Editing a minibinder against a Flavobacteriales helix-turn-helix protein

The target is a helix-turn-helix protein from Flavobacteriales, or possibly one domain of it: MAIKNDKKKLNKTNALINKHLCNFIADKFLRVTKNQEGKSISQNQYSDMVGLSSSTISKLKSLEGYNIPISTIYNICRHEKYSLKVLFKEFEDKYGVDIPE

The starting minibinder, our first reference, is: MSKKELARALAEILEKVLEESKKKGDTPSQVVKKMSPYKEEAKVRDALRDAIEEVYVSGKKSKEQKEAMQALRNTIDDIDQNQ

Folding the sequences together gives this model.
Amino acid sequence: MAIKNDKKKLNKTNALINKHLCNFIADKFLRVTKNQEGKSISQNQYSDMVGLSSSTISKLKSLEGYNIPISTIYNICRHEKYSLKVLFKEFEDKYGVDIPE
Amino acid sequence: MSKKELARALAEILEKVLEESKKKGDTPSQVVKKMSPYKEEAKVRDALRDAIEEVYVSGKKSKEQKEAMQALRNTIDDIDQNQ
């Protein structure tokens, strides 16, 4: 049990990362859900197009976020025709200083 | 609107929501729906949305504070979706 606080610190860091990443994705793509022609569509229609449940989209849009899988990020980025490389570059630019090392 | 002015405005909105919720027994979500505080320009709504996130992650919040912030975010998103 020697390194007792490292797991708690990692869990806090992970929760912060999940909050920031979910909020970043929601702000970028989910404030107004759109089809590929740029027309506003319902959250249910959007979730069908990206292969997710509507409840998953709601968790992404919540301030608390959740432990988002990389496959979910990829599916949204594929629909939005957005580079994962660019997304994570922008994420680090915005939040990198707020995340503990 | 400066970042400091926006933070003060958010704090005032949250205090009003929580006070009204206690007075009437309404949930914070019910109070936010009644207030209609967000007929601002899209840029102001964007800035408020960012401020809500920043405050939400920056320290401990009560359950009621979290619910009020989520309700404000949901209201902003509903306005944006319907415009």
């Amino acid at each position: 049990m020697a390194i007792k606080n490292d797991k708690k610190k990692l869990n806090k860091t992970n929760a912060l990362i999940n909050k920031h990443l979910c909020n970043f994705i929601a702000d970028k793509f989910l404030r107004v859900t759109k089809n590929q022609e740029g027309k506003s569509i319902s959250q249910n229609q959007y979730s069908d197009m990206v292969g997710l449940s509507s409840s998953t989209i709601s968790k992404l849009k919540s301030l608390e976020g959740y432990n988002i899988p990389i496959s979910t990020i990829y599916n949204i980025c594929r629909h939005e025709k957005y580079s994962l490389k660019v997304l994570f570059k922008e994420f680090e630019d915005k939040y990198g200083v707020d995340i503990p090392e | 609107m400066s970042k400091k002015e926006l933070a003060r405005a958010l704090a005032e909105i949250l205090e009003k929501v929580l006070e009204e919720s206690k007075k009437k027994g309404d949930t914070p979500s019910q109070v936010v729906k009644k207030m209609s505080p967000y007929k601002e320009e899209a840029k102001v709504r964007d800035a408020l949305r960012d401020a809500i996130e920043e405050v939400y992650v920056s320290g401990k919040k009560s359950k009621e504070q979290k619910e009020a912030m989520q309700a404000l975010r949901n209201t902003i998103d509903d306005i944006d979706q319907n415009q």

Every structure here is predicted, and every verdict on binding comes from scoring those computed interfaces, with nothing measured.

The first mutant, I52V, is about level with the reference by the score, so Ile52 stays. This residue sits on the binder's third helix and rests against target Leu63. Valine, one carbon smaller but similarly branched, still reaches that leucine, which suggests the extra carbon adds little.

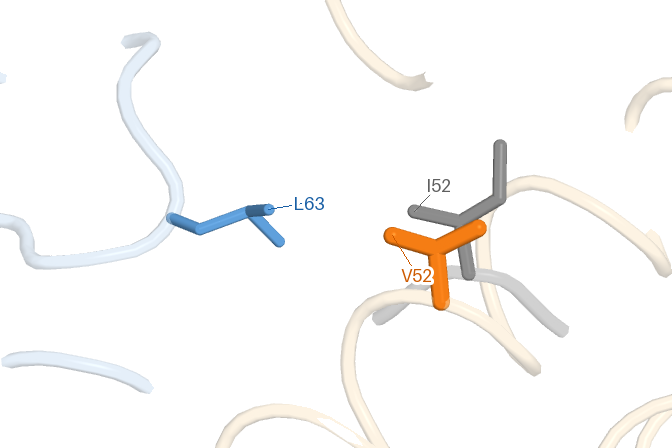
The I52V edit beside target Leu63, with the old side chain in gray, the new one in orange and the target in blue. Dashes in these pictures mark polar contacts in a single prediction; the text counts only contacts that most of the models share.

Combining E53W and R73Y gives what is expected to be a far weaker binder. In the reference, Glu53 on helix 3 lies against target Asn23 and hydrogen bonds to target Tyr95. Arg73 on helix 4 hydrogen bonds to the target's Asn23 and Lys61 backbone, and touches its Leu63. The mutant cannot be placed reliably on the target. Two large rings may crowd the space around Asn23, but neither can be blamed individually.

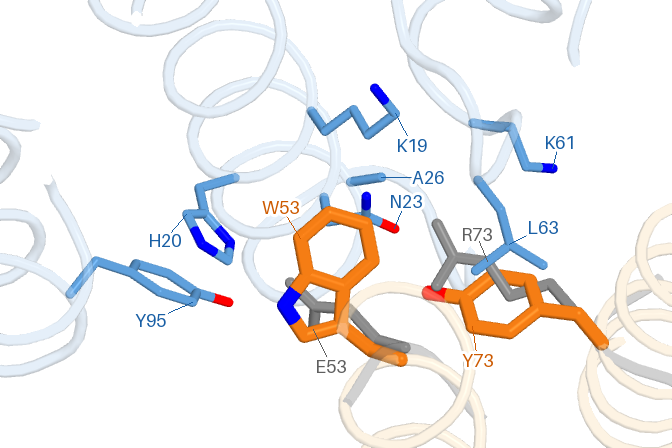
E53W and R73Y, laid onto the reference pose, near target His20, Asn23, Lys61, Leu63 and Tyr95.

With R49E, the design is far inferior by the score. The binder's Arg49, on helix 3, forms a salt bridge with target Asp27 and lies along target Arg31, despite their shared positive charge. Glutamate would face Asp27 with a negative charge of its own, a plausible reason why no convincing complex emerges.

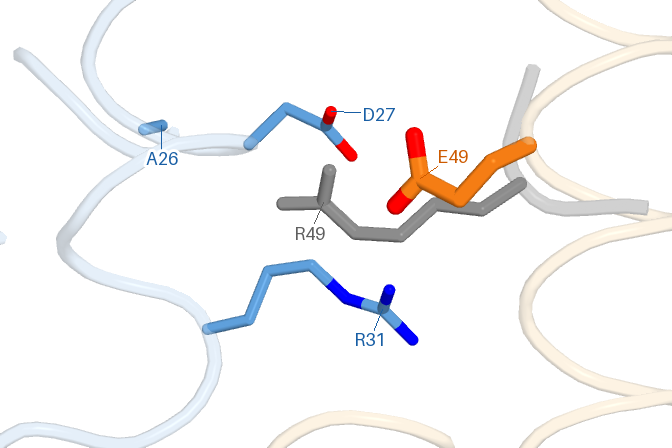
R49E, laid onto the reference pose, with target Ala26, Asp27 and Arg31.

The I52M mutant is expected to be a much weaker binder. Where isoleucine sits against target Leu63, methionine leaves the binding arrangement uncertain. Since valine is tolerated, being hydrophobic seems insufficient here: the position may need a compact, branched side chain more than a long, flexible one.

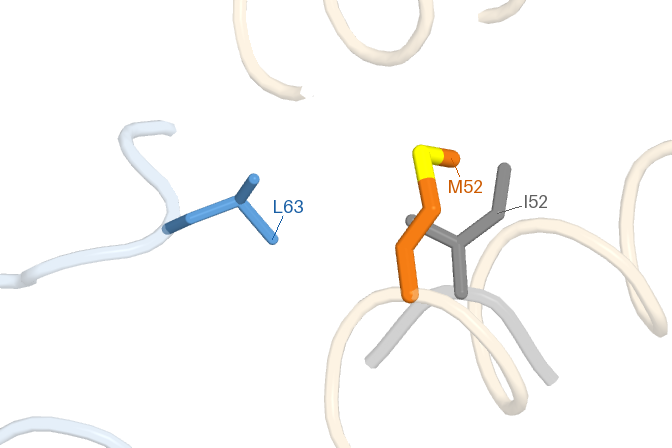
I52M beside target Leu63.

Next come R49Y and D80V, which together are far inferior by the score. They remove two salt bridges, from binder Arg49 to target Asp27 and from Asp80 on binder helix 4 to target Arg31. Neither tyrosine nor valine can supply the missing charge, which may be why the prediction finds no dependable fit.

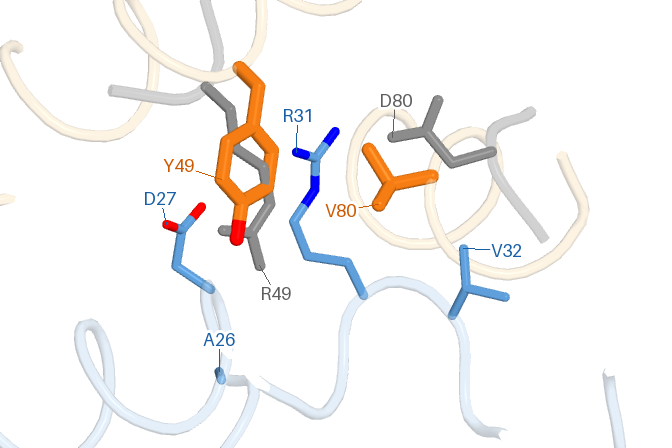
R49Y and D80V, laid onto the reference pose, near target Asp27, Arg31 and Val32.

E53I is expected to make a stronger binder, and this mutant becomes the reference. Isoleucine gives up the glutamate's hydrogen bond to target Tyr95, keeps the contact with target Asn23 and adds one with target Leu63. Elsewhere, binder Asp50 gains a salt bridge to target Lys94, while binder Gln70 loses touch with target Ser62. A likely reading is that nonpolar packing near the leucine is worth more than a hydrogen bond from a charged group that must shed water to make it.

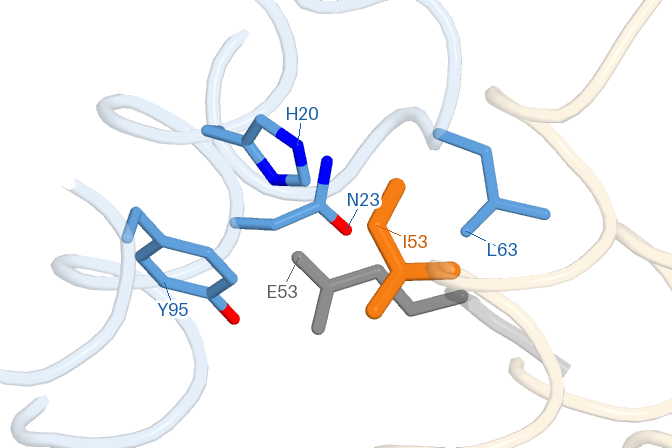
E53I among target His20, Asn23, Leu63 and Tyr95.

On this new background, D50K with K66G is far inferior by the score. The binder's Asp50 pairs with target Lys94, and its Lys66, on helix 4, pairs with target Glu64. The edits remove the binder's half of both salt bridges, and the mutant has no well-defined position on the target. Lysine at 50 might have suited the nearby target Asp27, but it could also repel Lys94, and glycine tends to destabilize a helix.

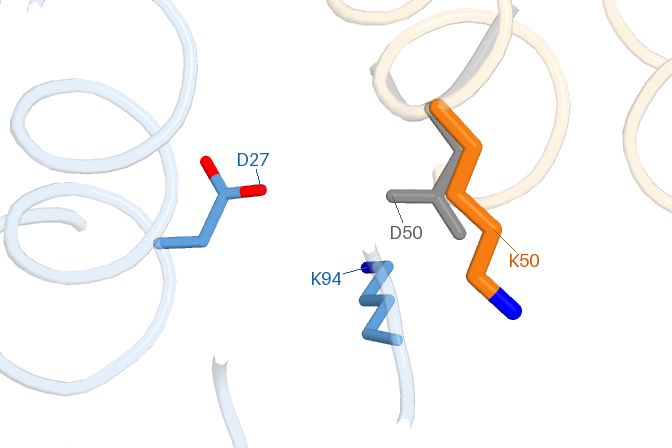
D50K, laid onto the reference pose, with target Asp27 and Lys94.

K66I on its own is expected to give a far weaker binder. Isoleucine cannot replace the lysine's salt bridge to target Glu64, and again the modelled complex is unreliable. This points to a role for the positive charge, and suggests that losing Lys66 could have been enough to undermine the previous mutant.

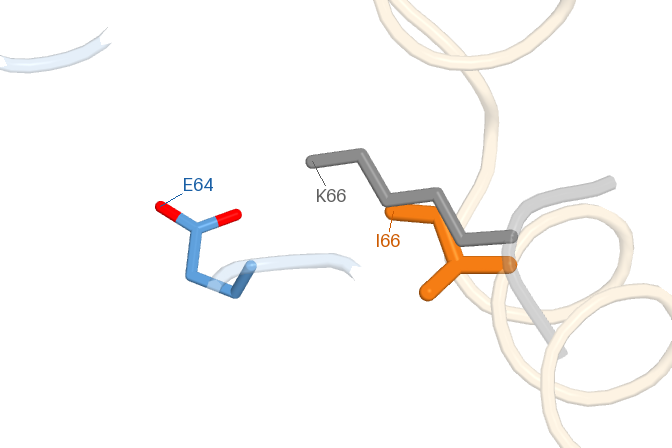
K66I beside target Glu64.

The R73F mutant is inferior by the score. Phenylalanine touches the target's Asn23, Ser62 and Leu63, but cannot make the arginine's hydrogen bond to Asn23, and the binder shifts. Its Asp46 trades target Arg31 for Lys94, its Arg49 comes away from Arg31, and its Asp50 leaves Lys94 for target His20 and Tyr95. The polar tip of Arg73 may help hold the helices in register.

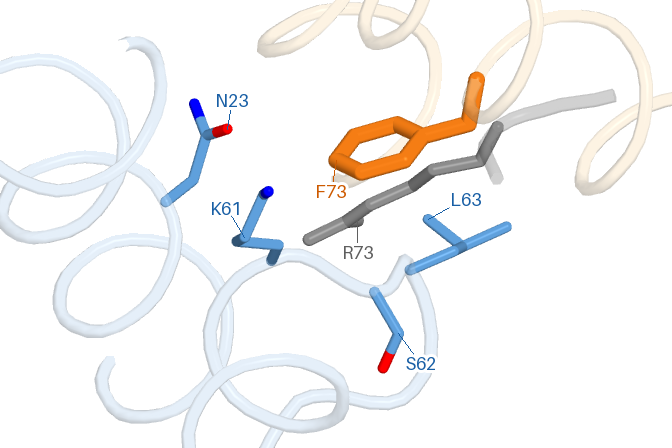
R73F, with the old binder laid onto the new pose, near target Asn23, Lys61, Ser62 and Leu63.

R49Q yields what is expected to be a much weaker binder. Glutamine can hydrogen bond but cannot form the arginine's salt bridge with target Asp27, and no trustworthy placement is found. Because a neutral residue fails here as the acidic one does, repulsion is probably not the whole story. The arginine's own charge and reach appear to matter.

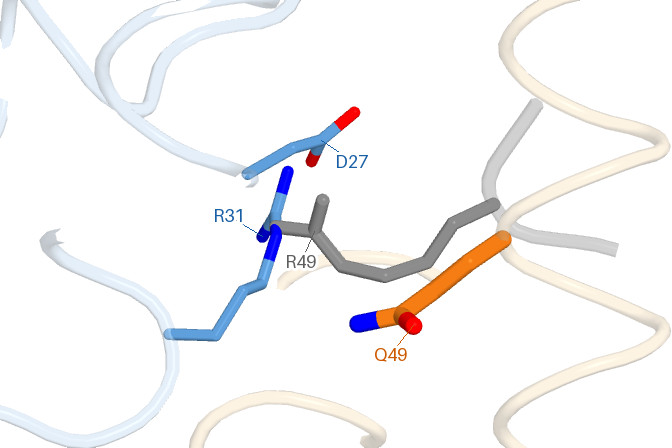
R49Q with target Asp27 and Arg31.

Two edits on helix 4, M69L and N74D, are together superior by the score, and both enter the reference. Residue 69 only grazes target Leu63, whether methionine or leucine, and residue 74 has no consistent contact with the target in either form. Nearby, binder Gln70 gains a hydrogen bond to the backbone of target Lys61, while binder Arg73 loses its contact with Leu63. These small shifts do not clearly explain the gain or show which edit is responsible.

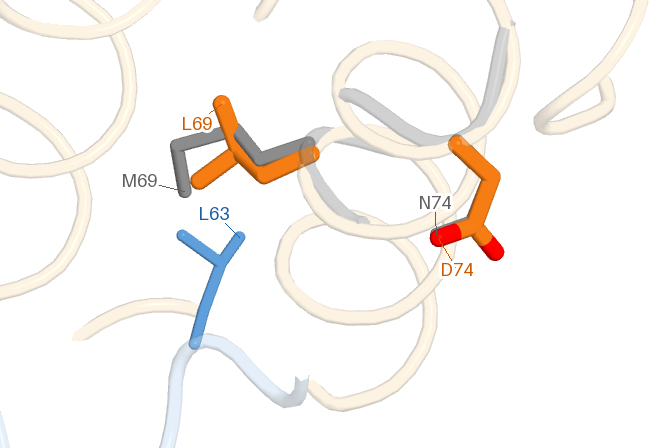
M69L and N74D, shown with target Leu63.

A mutant carrying V57W and Q70V is expected to be a far weaker binder. In the reference, Val57 on helix 3 nestles against the target's Leu16, Lys19 and His20. Gln70 hydrogen bonds to the target backbone at Lys61 and Leu63, and lies against Ser62 and Leu63. The mutant settles into no credible arrangement. Tryptophan may be too bulky for the first site, and valine has no polar group for the second, so either could be at fault.

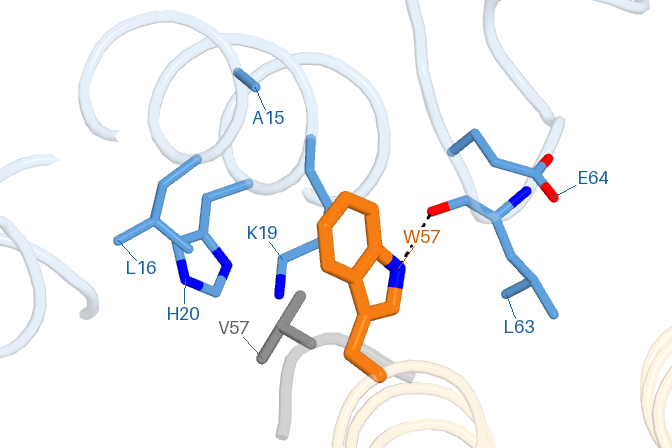
V57W near target Leu16, Lys19, His20, Leu63 and Glu64.

Pairing E12V with R73K is inferior by the score. Position 12, on helix 1, has no lasting contact with the target before or after. Lys73 keeps the hydrogen bond to the backbone of target Lys61 and touches target Leu63, but drops the bond to target Asn23. Binder Val57 also loses target Leu16, and binder Gln70 its bond to Lys61. Arginine's forked tip seems better able to bridge two partners than lysine's single amine, although E12V could contribute indirectly.

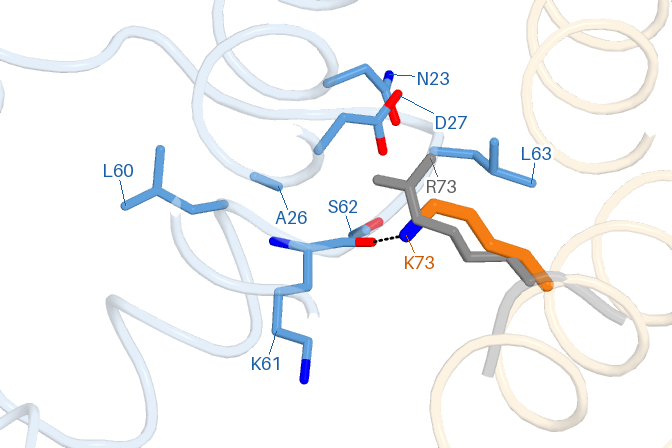
R73K near target Asn23, Lys61, Ser62 and Leu63.

R49E returns alongside D50I, and the result is expected to be a much weaker binder. The edits take away the salt bridges from binder Arg49 to target Asp27 and from binder Asp50 to target Lys94, leaving the docking unresolved. R49E already fares poorly alone, and a neighboring isoleucine does not rescue it.

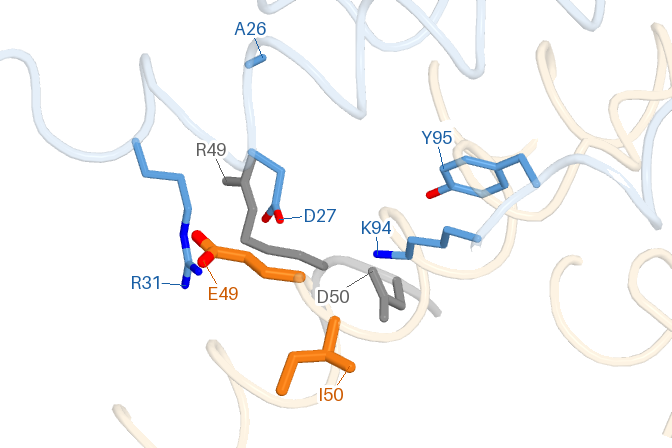
R49E and D50I, laid onto the reference pose, near target Asp27, Arg31, Lys94 and Tyr95.

Together, Y56F and L69F are far inferior by the score. On helix 3, Phe56 still lies against the target's Lys19, Leu63 and Glu64, but lacks the hydroxyl with which Tyr56 hydrogen bonds to Glu64. Phe69 makes fuller contact with target Leu63 than leucine does, and binder Arg73 touches that residue again. Extra packing is evidently no guarantee of improvement. The cost could come from the missing hydrogen bond, the added bulk at 69, or both.

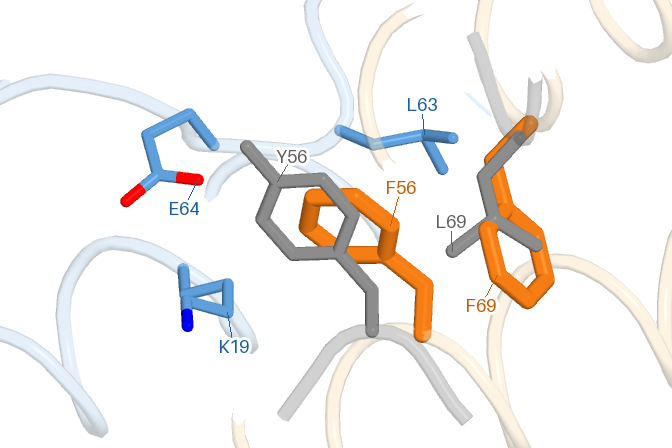
Y56F and L69F with target Lys19, Leu63 and Glu64.

With K39V and I53Y, the design is expected to be a stronger binder, and it becomes the reference. Position 39, on helix 2, makes no regular contact with the target either way. Ile53 by now touches only target Asn23, whereas Tyr53 reaches the target's Lys19, His20, Asn23, Leu63 and Tyr95. It also hydrogen bonds to the His20 side chain and to the backbone of Lys19 and His20.

Binder Arg73 regains target Leu63, while some other contacts go, including the salt bridge from binder Asp50 to target Lys94. The tyrosine offers a plausible explanation, with a ring to cover the surface and a hydroxyl to satisfy polar groups, but this mutant cannot separate its effect from that of K39V.

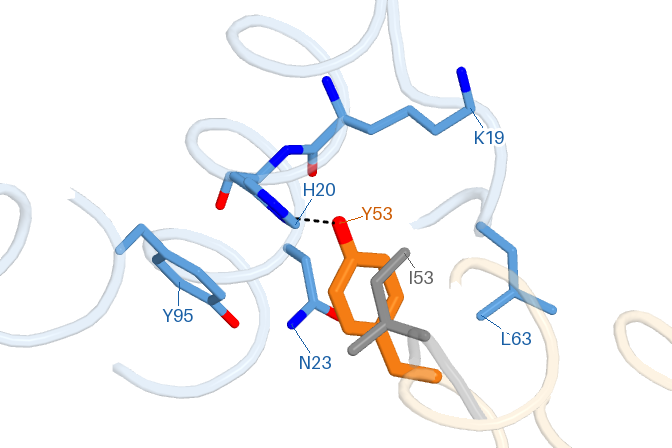
I53Y among target Lys19, His20, Asn23, Leu63 and Tyr95.

The mutant with R49H and Q70F is far inferior by the score. His49 still touches target Asp27 and Arg31, but the salt bridge to Asp27 becomes a hydrogen bond, as befits a shorter and mostly neutral side chain. Phe70 stays against target Ser62 and Leu63 but loses the glutamine's hydrogen bond to the Leu63 backbone. Both sites keep their packing, which suggests that the loss lies in one or both polar interactions.

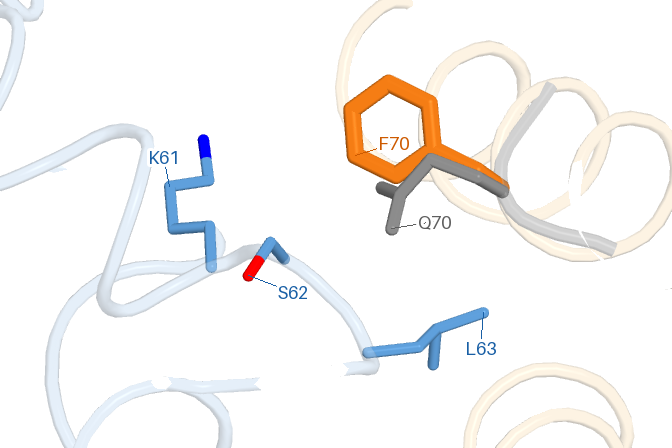
Q70F beside target Lys61, Ser62 and Leu63.

Y53V is expected to produce a weaker binder. Valine reaches only target Asn23, giving up the tyrosine's other contacts and all its hydrogen bonds. Binder Asp50 recovers its salt bridge to target Lys94, and binder Val57 picks up target Leu16 and Lys19, without making up the difference. Since Val39 is unchanged, this comparison shows that the tyrosine has value of its own in the predictions.

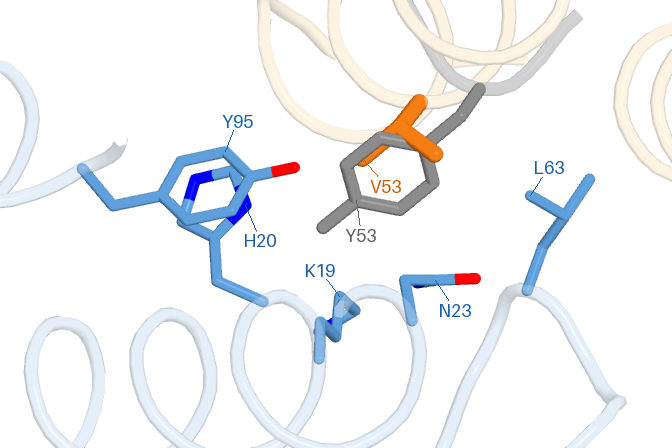
Y53V among target Lys19, His20, Asn23, Leu63 and Tyr95.

Y53H combined with R73Y is inferior by the score. His53 still touches the target's Lys19, His20 and Asn23 and hydrogen bonds to His20, but loses the backbone bonds and the contacts with Leu63 and Tyr95. Tyr73 hydrogen bonds to target Asn23 and Arg31 and gives up the Lys61 backbone. Binder Asp77 gains a salt bridge to target Lys61, while those from binder Asp46 to target Arg31 and binder Arg49 to target Asp27 disappear. Both the smaller ring at 53 and the disturbed charge pairs may contribute.

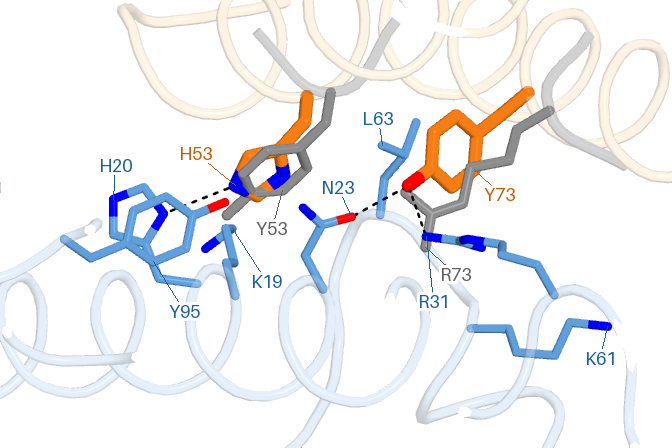
Y53H and R73Y near target Lys19, His20, Asn23, Arg31, Lys61 and Leu63.

The best design overall carries K39V, E53Y, M69L and N74D, and is expected to be a far stronger binder than the start. Its sequence is: MSKKELARALAEILEKVLEESKKKGDTPSQVVKKMSPYVEEAKVRDALRDAIYEVYVSGKKSKEQKEALQALRDTIDDIDQNQ

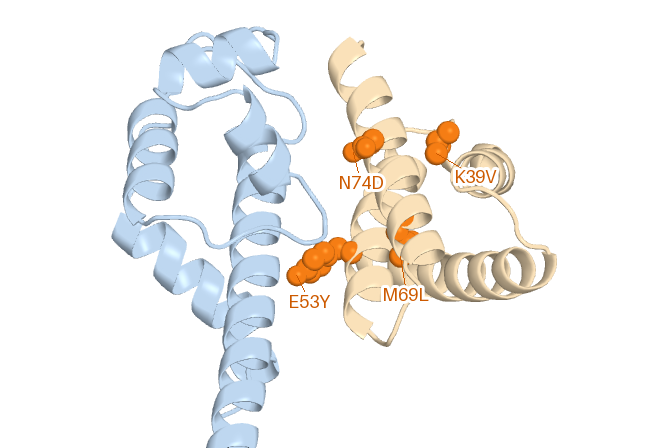
The final complex, with the target in pale blue, the binder in pale orange and side chains that differ from the start as orange spheres.

The predictions favor a binder that meets this target with helices 3 and 4, surrounding target Leu63 and hydrogen bonding to the groups around it. Tyrosine is the preferred residue tried at binder position 53, where it spans the surface from target Lys19 and His20 to Leu63 and Tyr95. Position 52 suits a compact, branched isoleucine or valine. Arginine is favored at 73, linking target Asn23 to the Lys61 backbone, and at 49, pairing with target Asp27. Lys66 is also worth keeping. Binder Tyr56 and Gln70 hydrogen bond to the target's Leu63 and Glu64 loop, though the evidence for each comes from paired edits. Binder Asp46 pairs with target Arg31, and binder Gln81 hydrogen bonds to target Thr33, Ser40 and Ile41, but neither is tested by an edit.

The predictions disfavor removing the positive charge at binder positions 49 or 66, putting methionine at 52, or swapping Arg73 for an aromatic ring. More tentatively, they argue against added bulk at 57 or 69, and against nonpolar replacements at 56 and 70 that give up a hydrogen bond to the target's loop.